The starting design is a nanobody modelled against a bacterial polymerase nucleotidyl transferase domain-containing protein, with its CDR1 and CDR3 loops lying across the target's helices and strands. None of these binders has been made or tested; all structures and outcomes are computed.

Target: MHPEILRHRDAIAALCRRFGVTRLEVFGSAARGDDFDPARSDVDLLVEFEPGSQRDFAALVEFEEALETVFGRKVDVLERHVLMASHNYIRRRSILADARPFYTETRHAA

Starting nanobody: EVQLVESGGGLVQPGGSLRLSCAASGSISRRGMLAWYRQAPGKGRELVAGIFGDGSTNYADSVKGRFTISRDNAKNTLYLQMNSLRPEDTAVYYCAFIYFSKWLGPIYEYWGQGTLVTVSS

Predicted complex (target, then binder):
Amino acid sequence: MHPEILRHRDAIAALCRRFGVTRLEVFGSAARGDDFDPARSDVDLLVEFEPGSQRDFAALVEFEEALETVFGRKVDVLERHVLMASHNYIRRRSILADARPFYTETRHAA
Amino acid sequence: EVQLVESGGGLVQPGGSLRLSCAASGSISRRGMLAWYRQAPGKGRELVAGIFGDGSTNYADSVKGRFTISRDNAKNTLYLQMNSLRPEDTAVYYCAFIYFSKWLGPIYEYWGQGTLVTVSS
């Protein structure tokens, strides 16, 4: 994982908790850390929202914009349920193989 | 929700001009395209022109040089300037917002109700 992405981990975790995200993964060049240009490259993100939560397009757009503010660059957010519903199984397999955990919900409210 | 409301349709003679407007409200993502589509009677809906969040545009070959798409970000309004109108431009024109995945193509589509453009003598 490229260090420029890692430095935002705590701020991103806070956003994920606020938006009801259970799982956020990075894929593409940012996850591999190979051809990522820290001045120009987008951050490719795979997101899963809390089950049973009502999520709509407005919430997705707000989350995208908040992520871009924290990262200081464009992000490309892909919802996990959209990926899993895709018939493009080659693309799906490639994305899932590249994906690296960045945030996973930890339920500490006990 | 994205809401889209078209206006500016009407009857015009061949060679005339019209300007269509689309008031867009709700959450518009930079990862989407605001676009005009049209549907002539008995035909499928076709792309006329689109404008992406980065300002890049796309036009159907049949309208290049005659139609101009633009947007006013302050008013969140999409425009289509239609010049040199022809009878084959007669259609219901729809404003659309299409949210894309760069990996999977179009995911979410939002449509207006449409505005009729009739080009006849």
């Amino acid at each position: 994982m490229h260090p420029e992405i890692l430095r935002h981990r705590d701020a991103i975790a806070a956003l994920c908790r606020r938006f009801g995200v259970t799982r956020l993964e990075v894929f593409g060049s940012a996850a591999r850390g190979d051809d990522f240009d820290p001045a120009r490259s987008d951050v490719d993100l795979l997101v899963e929202f809390e089950p049973g939560s009502q999520r709509d397009f407005a919430a997705l757009v707000e989350f995208e914009e908040a992520l871009e503010t924290v990262f200081g660059r464009k992000v490309d957010v892909l919802e996990r349920h959209v990926l899993m519903a895709s018939h493009n199984y080659i693309r799906r397999r490639s994305i899932l193989a590249d994906a690296r955990p960045f945030y996973t919900e930890t339920r500490h409210a006990a | 929700e994205v809401q889209l409301v078209e206006s500016g349709g009407g009857l015009v003679q061949p060679g005339g001009s019209l300007r269509l407007s689309c008031a867009a409200s709700g959450s518009i993502s930079r990862r989407g395209m605001l676009a005009w589509y049209r549907q002539a009677p008995g035909k499928g809906r076709e792309l006329v022109a689109g404008i992406f969040g980065d300002g890049s545009t796309n036009y159907a070959d049949s309208v290049k040089g005659r139609f101009t798409i633009s947007r006013d970000n302050a008013k969140n309004t999409l425009y289509l300037q239609m010049n040199s109108l022809r009878p084959e431009d007669t259609a219901v024109y729809y404003c659309a917002f299409i949210y894309f995945s760069k990996w999977l193509g179009p995911i979410y589509e939002y449509w207006g109700q449409g505005t009729l453009v009739t080009v006849s003598s």

Numbering is sequential along each chain, without an antibody scheme. CDR1 brings arginines to the target's acidic Glu64, Glu68 and Asp76. CDR3 gathers aromatic rings around target Phe57 and reaches a hydrophobic patch near Leu78. Each design mutates the template, the best nanobody so far, and is compared with it. Mutated residues are always the binder's, and the partners they touch are the target's.

## Design 1

What follows from Lys102 to Arg, Trp103 to Leu and Tyr108 to Phe? Lys102 pairs with Asp44 and Asp76, Trp103 lies against Phe27, Asp44, Arg91 and Ile95, and Tyr108 touches Phe57 and hydrogen-bonds to Glu79.

Prediction: Computed binding goes down sharply, and no reliable pose emerges. Losing the large ring or the hydroxyl could be responsible, but the effects are inseparable.

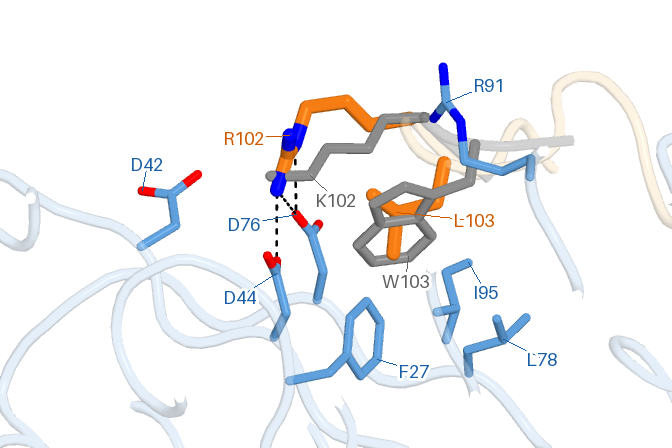
Trp103 to Leu and Lys102 to Arg near target Phe27, Asp44 and Asp76, with old side chains gray, new ones orange and target residues blue. Only one of the repeated predictions is pictured each time, with dashes for its possible hydrogen bonds; the text follows the consensus of the predictions, so the two can differ.

## Design 2

How do Arg30 to His, Arg31 to His and Tyr99 to Arg fare? The original arginines form salt bridges among Glu64, Glu68 and Asp76. Tyr99 contacts Phe57 and Leu60 and hydrogen-bonds to Glu64.

Prediction: The modelled interface deteriorates badly, leaving the placement uncertain. Charge and aromatic packing change together, so no single mutation takes the blame.

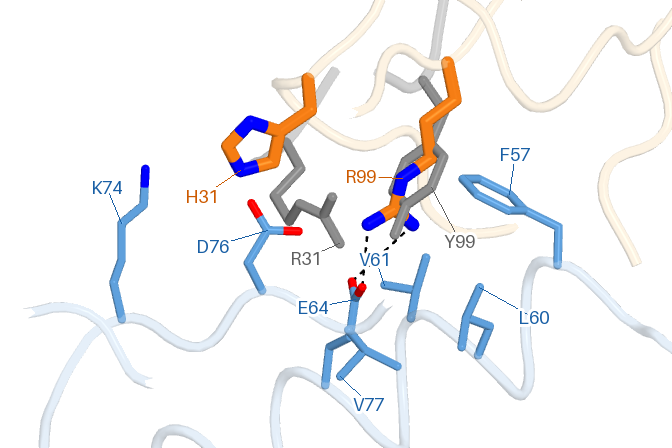
Arg31 to His and Tyr99 to Arg near target Phe57, Glu64 and Asp76.

## Design 3

What about Ser29 to Ala, Tyr99 to Thr and Leu104 to Glu? Ser29 and Tyr99 both hydrogen-bond to Glu64, while Leu104 nestles among Leu78, Val82, Leu83, Ser86 and Arg91.

Prediction: This is predicted to diminish binding greatly, with no dependable pose. A carboxylate probably suits the largely greasy patch poorly, though the other mutations may also contribute.

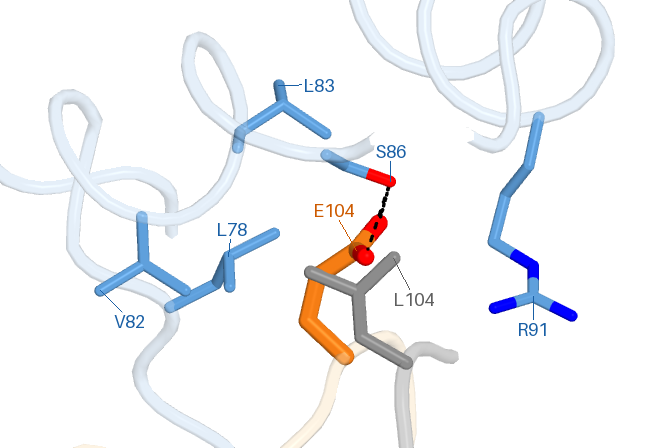
Leu104 to Glu beside target Leu78, Val82 and Leu83.

## Design 4

What comes of Ile28 to Leu, Phe97 to Tyr and Trp103 to Tyr? Ile28 grazes Val61 and Glu65, Phe97 rests on Phe57, and Trp103 lies between Phe27, Asp44, Arg91 and Ile95.

Prediction: Computed binding goes up, and this becomes the template. Leu28 stays peripheral and Tyr97 still meets Phe57. Tyr103 keeps the old neighbours, trading a backbone hydrogen bond with Arg91 for a bond to Asp44. That may help, but no mutation is isolated.

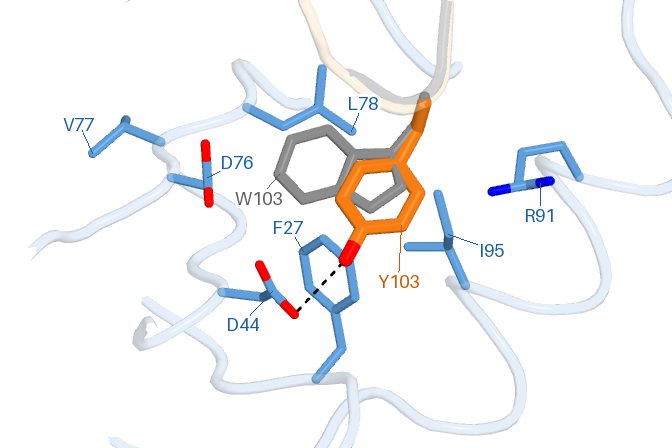
Trp103 to Tyr among target Phe27, Asp44, Arg91 and Ile95.

## Design 5

What does Arg31 to Pro do? In the new template, Arg31 forms salt bridges with Glu64 and Asp76 and hydrogen-bonds to the Val77 backbone.

Prediction: The modelled interface deteriorates severely, and the nanobody cannot be placed with confidence. Proline donates no hydrogen bonds and restricts the backbone, which may distort CDR1.

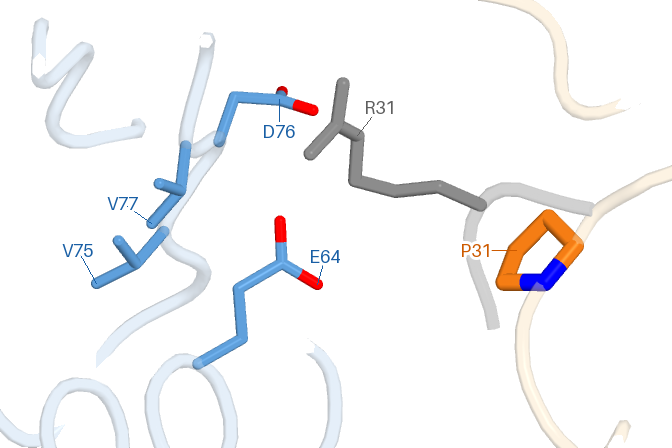
Arg31 to Pro near target Glu64, Asp76 and Val77.

## Design 6

How does Ser101 to Gln change things? The serine only brushes Leu78.

Prediction: Computed binding holds about level, so the template stays. The longer glutamine settles against Leu78, and binder Arg31 gains bonds to Glu68 and the Val75 backbone. These added contacts bring no clear benefit.

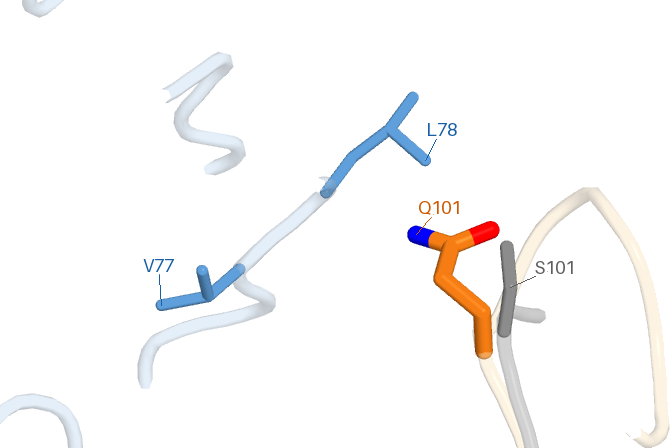
Ser101 to Gln beside target Val77 and Leu78.

## Design 7

What happens with Arg30 to Ala, Tyr103 to Phe and Tyr108 to Phe? Arg30 pairs with Glu68, and the tyrosines hydrogen-bond to Asp44 and Glu79, respectively.

Prediction: A steep fall in computed binding leaves no trustworthy pose. Each mutation removes a partner for a target carboxylate, which plausibly adds up.

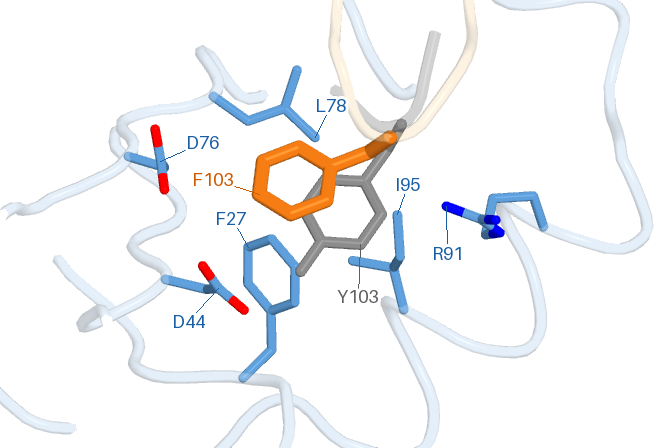
Tyr103 to Phe near target Phe27, Asp44 and Arg91.

## Design 8

And Arg30 to Asn with Ser101 to Thr? Arg30 makes a salt bridge with Glu68, while Ser101 has little contact beyond grazing Leu78.

Prediction: The pair is predicted to diminish binding strongly, and the pose is unresolved. Neutral, shorter asparagine cannot preserve the salt bridge, though branched threonine could also disturb CDR3.

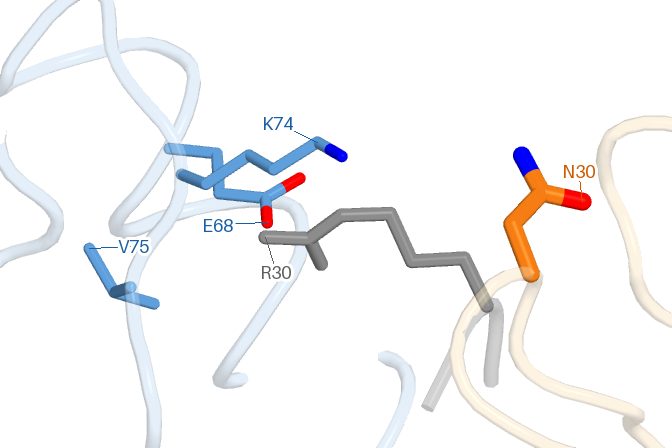
Arg30 to Asn near target Glu68, Lys74 and Val75.

## Design 9

Where do Leu28 to Gln and Tyr99 to Arg lead? Leu28 skims Val61. Tyr99 lies against Phe57, Leu60 and Glu64, hydrogen-bonding to the last.

Prediction: Computed binding goes down markedly. Gln28 remains peripheral. Arg99 keeps Phe57 and forms a salt bridge with Glu64 but loses Leu60, and binder Arg31 loses its bridge to Asp76. Charge seems a poor substitute for the ring, although Gln28 may contribute.

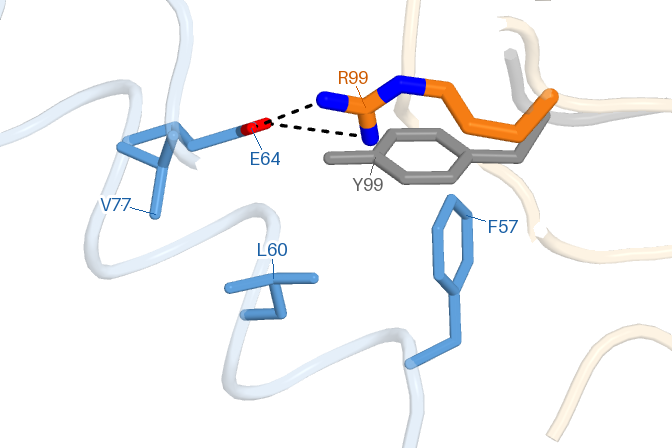
Tyr99 to Arg near target Phe57, Leu60 and Glu64.

## Design 10

What is the effect of Tyr108 to Asn and Tyr110 to Asn? Both rings lean on Phe57, and Tyr108 also hydrogen-bonds to Glu79.

Prediction: The modelled interface deteriorates drastically, with no settled pose. Small polar side chains probably cannot cover Phe57 as the rings do.

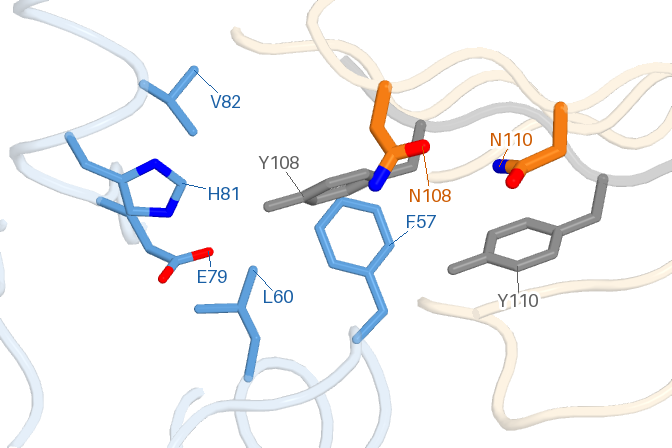
Tyr108 to Asn and Tyr110 to Asn near target Phe57 and Glu79.

## Design 11

How do Arg31 to Lys and Tyr99 to Lys compare? Arg31 engages Glu64, Asp76 and the Val77 backbone, while Tyr99 spans Phe57, Leu60 and Glu64.

Prediction: Computed binding goes far down. Lys31 pairs with Glu64 and Glu68 but leaves the Asp76 strand. Lys99 touches Phe57 and pairs with Glu64 but gives up Leu60. The salt bridges apparently fail to offset those losses.

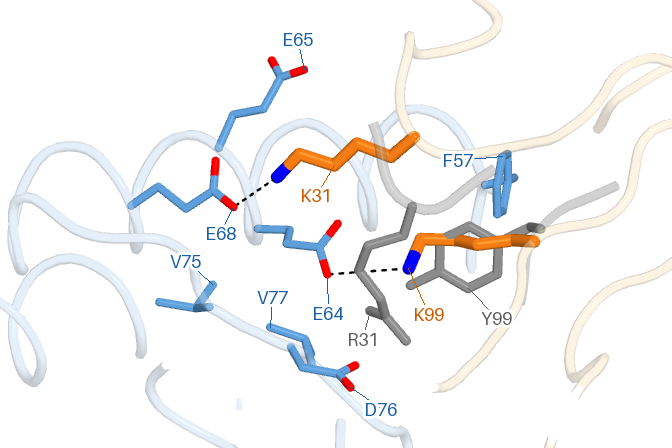
Arg31 to Lys and Tyr99 to Lys near target Phe57, Glu64 and Glu68.

## Design 12

What does Ser27 to Trp bring? The binder's serine sits against Ala58 and Val61 on a target helix.

Prediction: The mutation is predicted to diminish binding substantially. Trp27 touches Ala58 and Glu62 but leaves Val61, and binder Tyr99 stops packing against Glu64. The bulky ring may shift the loops out of their fit.

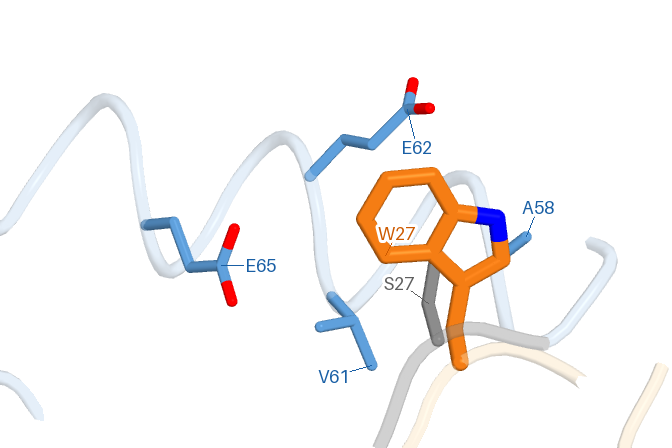
Ser27 to Trp beside target Ala58, Val61 and Glu62.

## Design 13

What results from Ser29 to Gly and Leu104 to Tyr? Ser29 hydrogen-bonds to Glu64, and Leu104 fits among Leu78, Val82, Leu83 and Ser86.

Prediction: Computed binding goes down heavily, without a credible pose. Glycine removes the hydroxyl and may loosen CDR1, while tyrosine may be too large for the leucine's site.

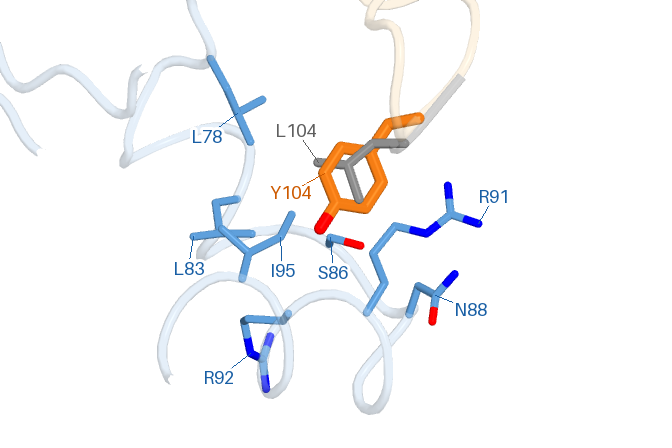
Leu104 to Tyr near target Leu78, Leu83 and Arg91.

## Design 14

What about Arg31 to His with Ser101 to Gln? Arg31 bonds to Glu64, Asp76 and the Val77 backbone, and Ser101 just reaches Leu78.

Prediction: The modelled interface improves, and both mutations enter the template. His31 hydrogen-bonds to the Val75 backbone, and Gln101 lies against Leu78. Since Gln101 alone is neutral, His31 appears to help, at least in its company. The contacts do not explain why giving up salt bridges pays.

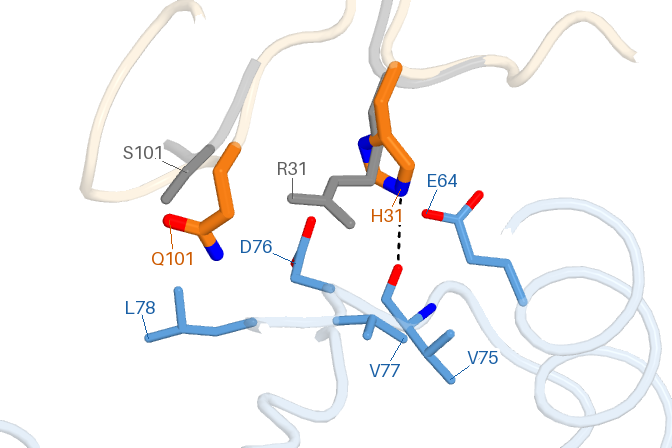
Arg31 to His and Ser101 to Gln near target Val75, Asp76 and Leu78.

## Design 15

How do Ile98 to Leu, Tyr99 to Arg and Ile107 to Ser play out? Ile98 has no lasting target contact, Tyr99 covers Phe57, Leu60 and Glu64, and Ile107 rests on Val82.

Prediction: A large drop in computed binding follows. Leu98 still has no steady partner, Arg99 again pairs with Glu64 but loses Leu60, and Ser107 hardly reaches Val82. Reduced hydrophobic packing probably outweighs new bonds from binder Gln101 to Glu79.

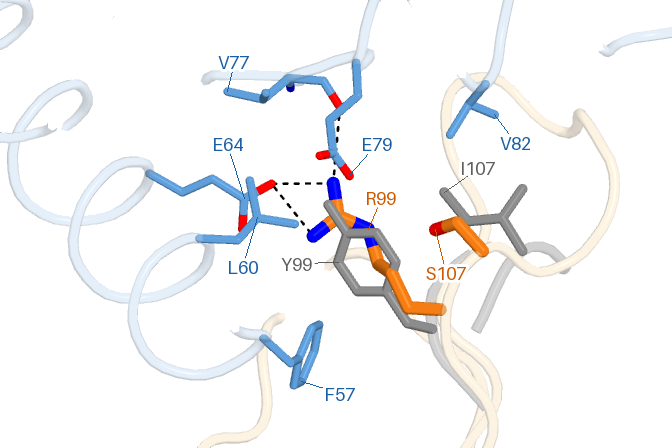
Tyr99 to Arg and Ile107 to Ser near target Phe57, Glu64 and Val82.

## Design 16

What happens with Tyr103 to Lys? The tyrosine contacts Phe27, Asp44, Arg91 and Ile95, hydrogen-bonding to Asp44 and, through its backbone, to Arg91.

Prediction: Computed binding goes down. Lys103 merely grazes Arg91, and binder Gln101 replaces Tyr108 in bonding to Glu79. A flexible, positive chain probably fits poorly on a partly hydrophobic surface beside an arginine.

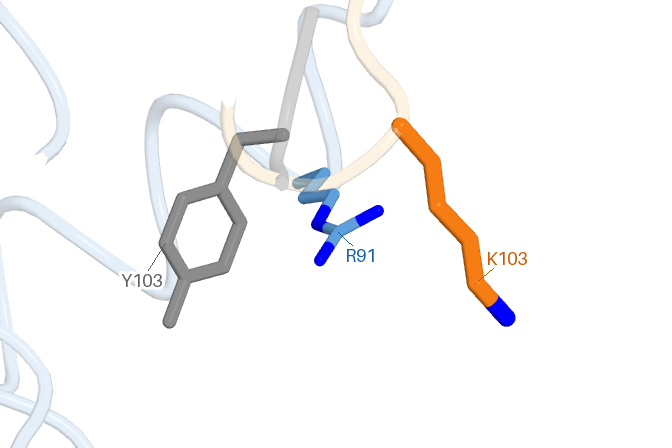
Tyr103 to Lys near target Arg91, with the old binder laid onto the new pose.

## Design 17

What does Ile107 to Val do? The isoleucine sits against Val82.

Prediction: The mutation is predicted to boost binding and is kept. Val107 still touches Val82, and binder Gln101 gains hydrogen bonds to Glu79's side chain and backbone, while Tyr103 loses its bonds to Asp44 and Arg91. The smaller side chain may let CDR3 settle differently. Those Gln101 bonds also appear in poorer designs, so they cannot be the whole explanation.

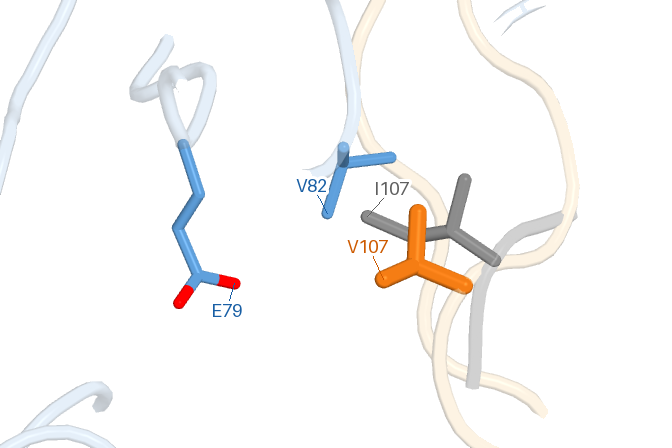
Ile107 to Val beside target Glu79 and Val82.

## What the target wants

Design 17 is the best overall, with a confidently modelled interface and predicted binding far above the start. It carries Leu28, His31, Tyr97, Gln101, Tyr103 and Val107.

Final nanobody: EVQLVESGGGLVQPGGSLRLSCAASGSLSRHGMLAWYRQAPGKGRELVAGIFGDGSTNYADSVKGRFTISRDNAKNTLYLQMNSLRPEDTAVYYCAYIYFQKYLGPVYEYWGQGTLVTVSS

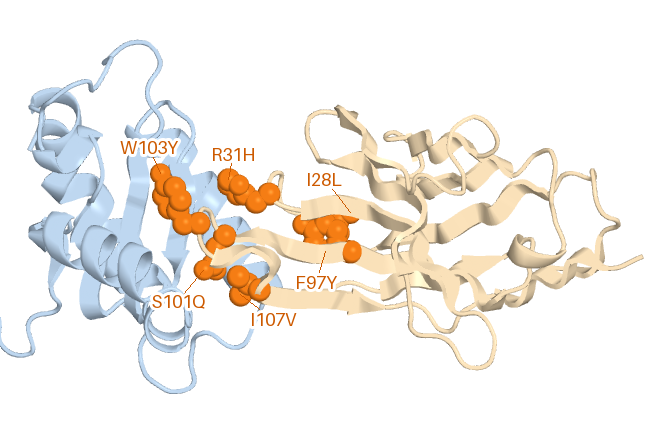
The final complex, with the target pale blue, the binder pale orange and side chains differing from the start as orange spheres.

The predictions favor aromatic cover for target Phe57 from binder positions 97, 99, 108 and 110, with Tyr99 and Tyr108 also bonding to Glu64 and Glu79. They favor a ring at 103 against target Phe27, Arg91 and Ile95, and modest aliphatic side chains at 104 and 107 for the patch around Val82.

On the polar side, the best model keeps binder Ser29 for Glu64, Arg30 for Glu68, and Lys102 for Asp44 and Asp76. It pairs His31 with the Val75 backbone and Gln101 with Glu79.

Single mutations argue against tryptophan at 27, proline at 31 and lysine at 103. Combined mutations, less conclusively, argue against replacing Tyr99 with a charge, removing Arg30 or the Tyr108 hydroxyl, and putting an acid or a large ring at 104. Even on this acidic surface, the predictions favor preserving close packing over trading it for a salt bridge.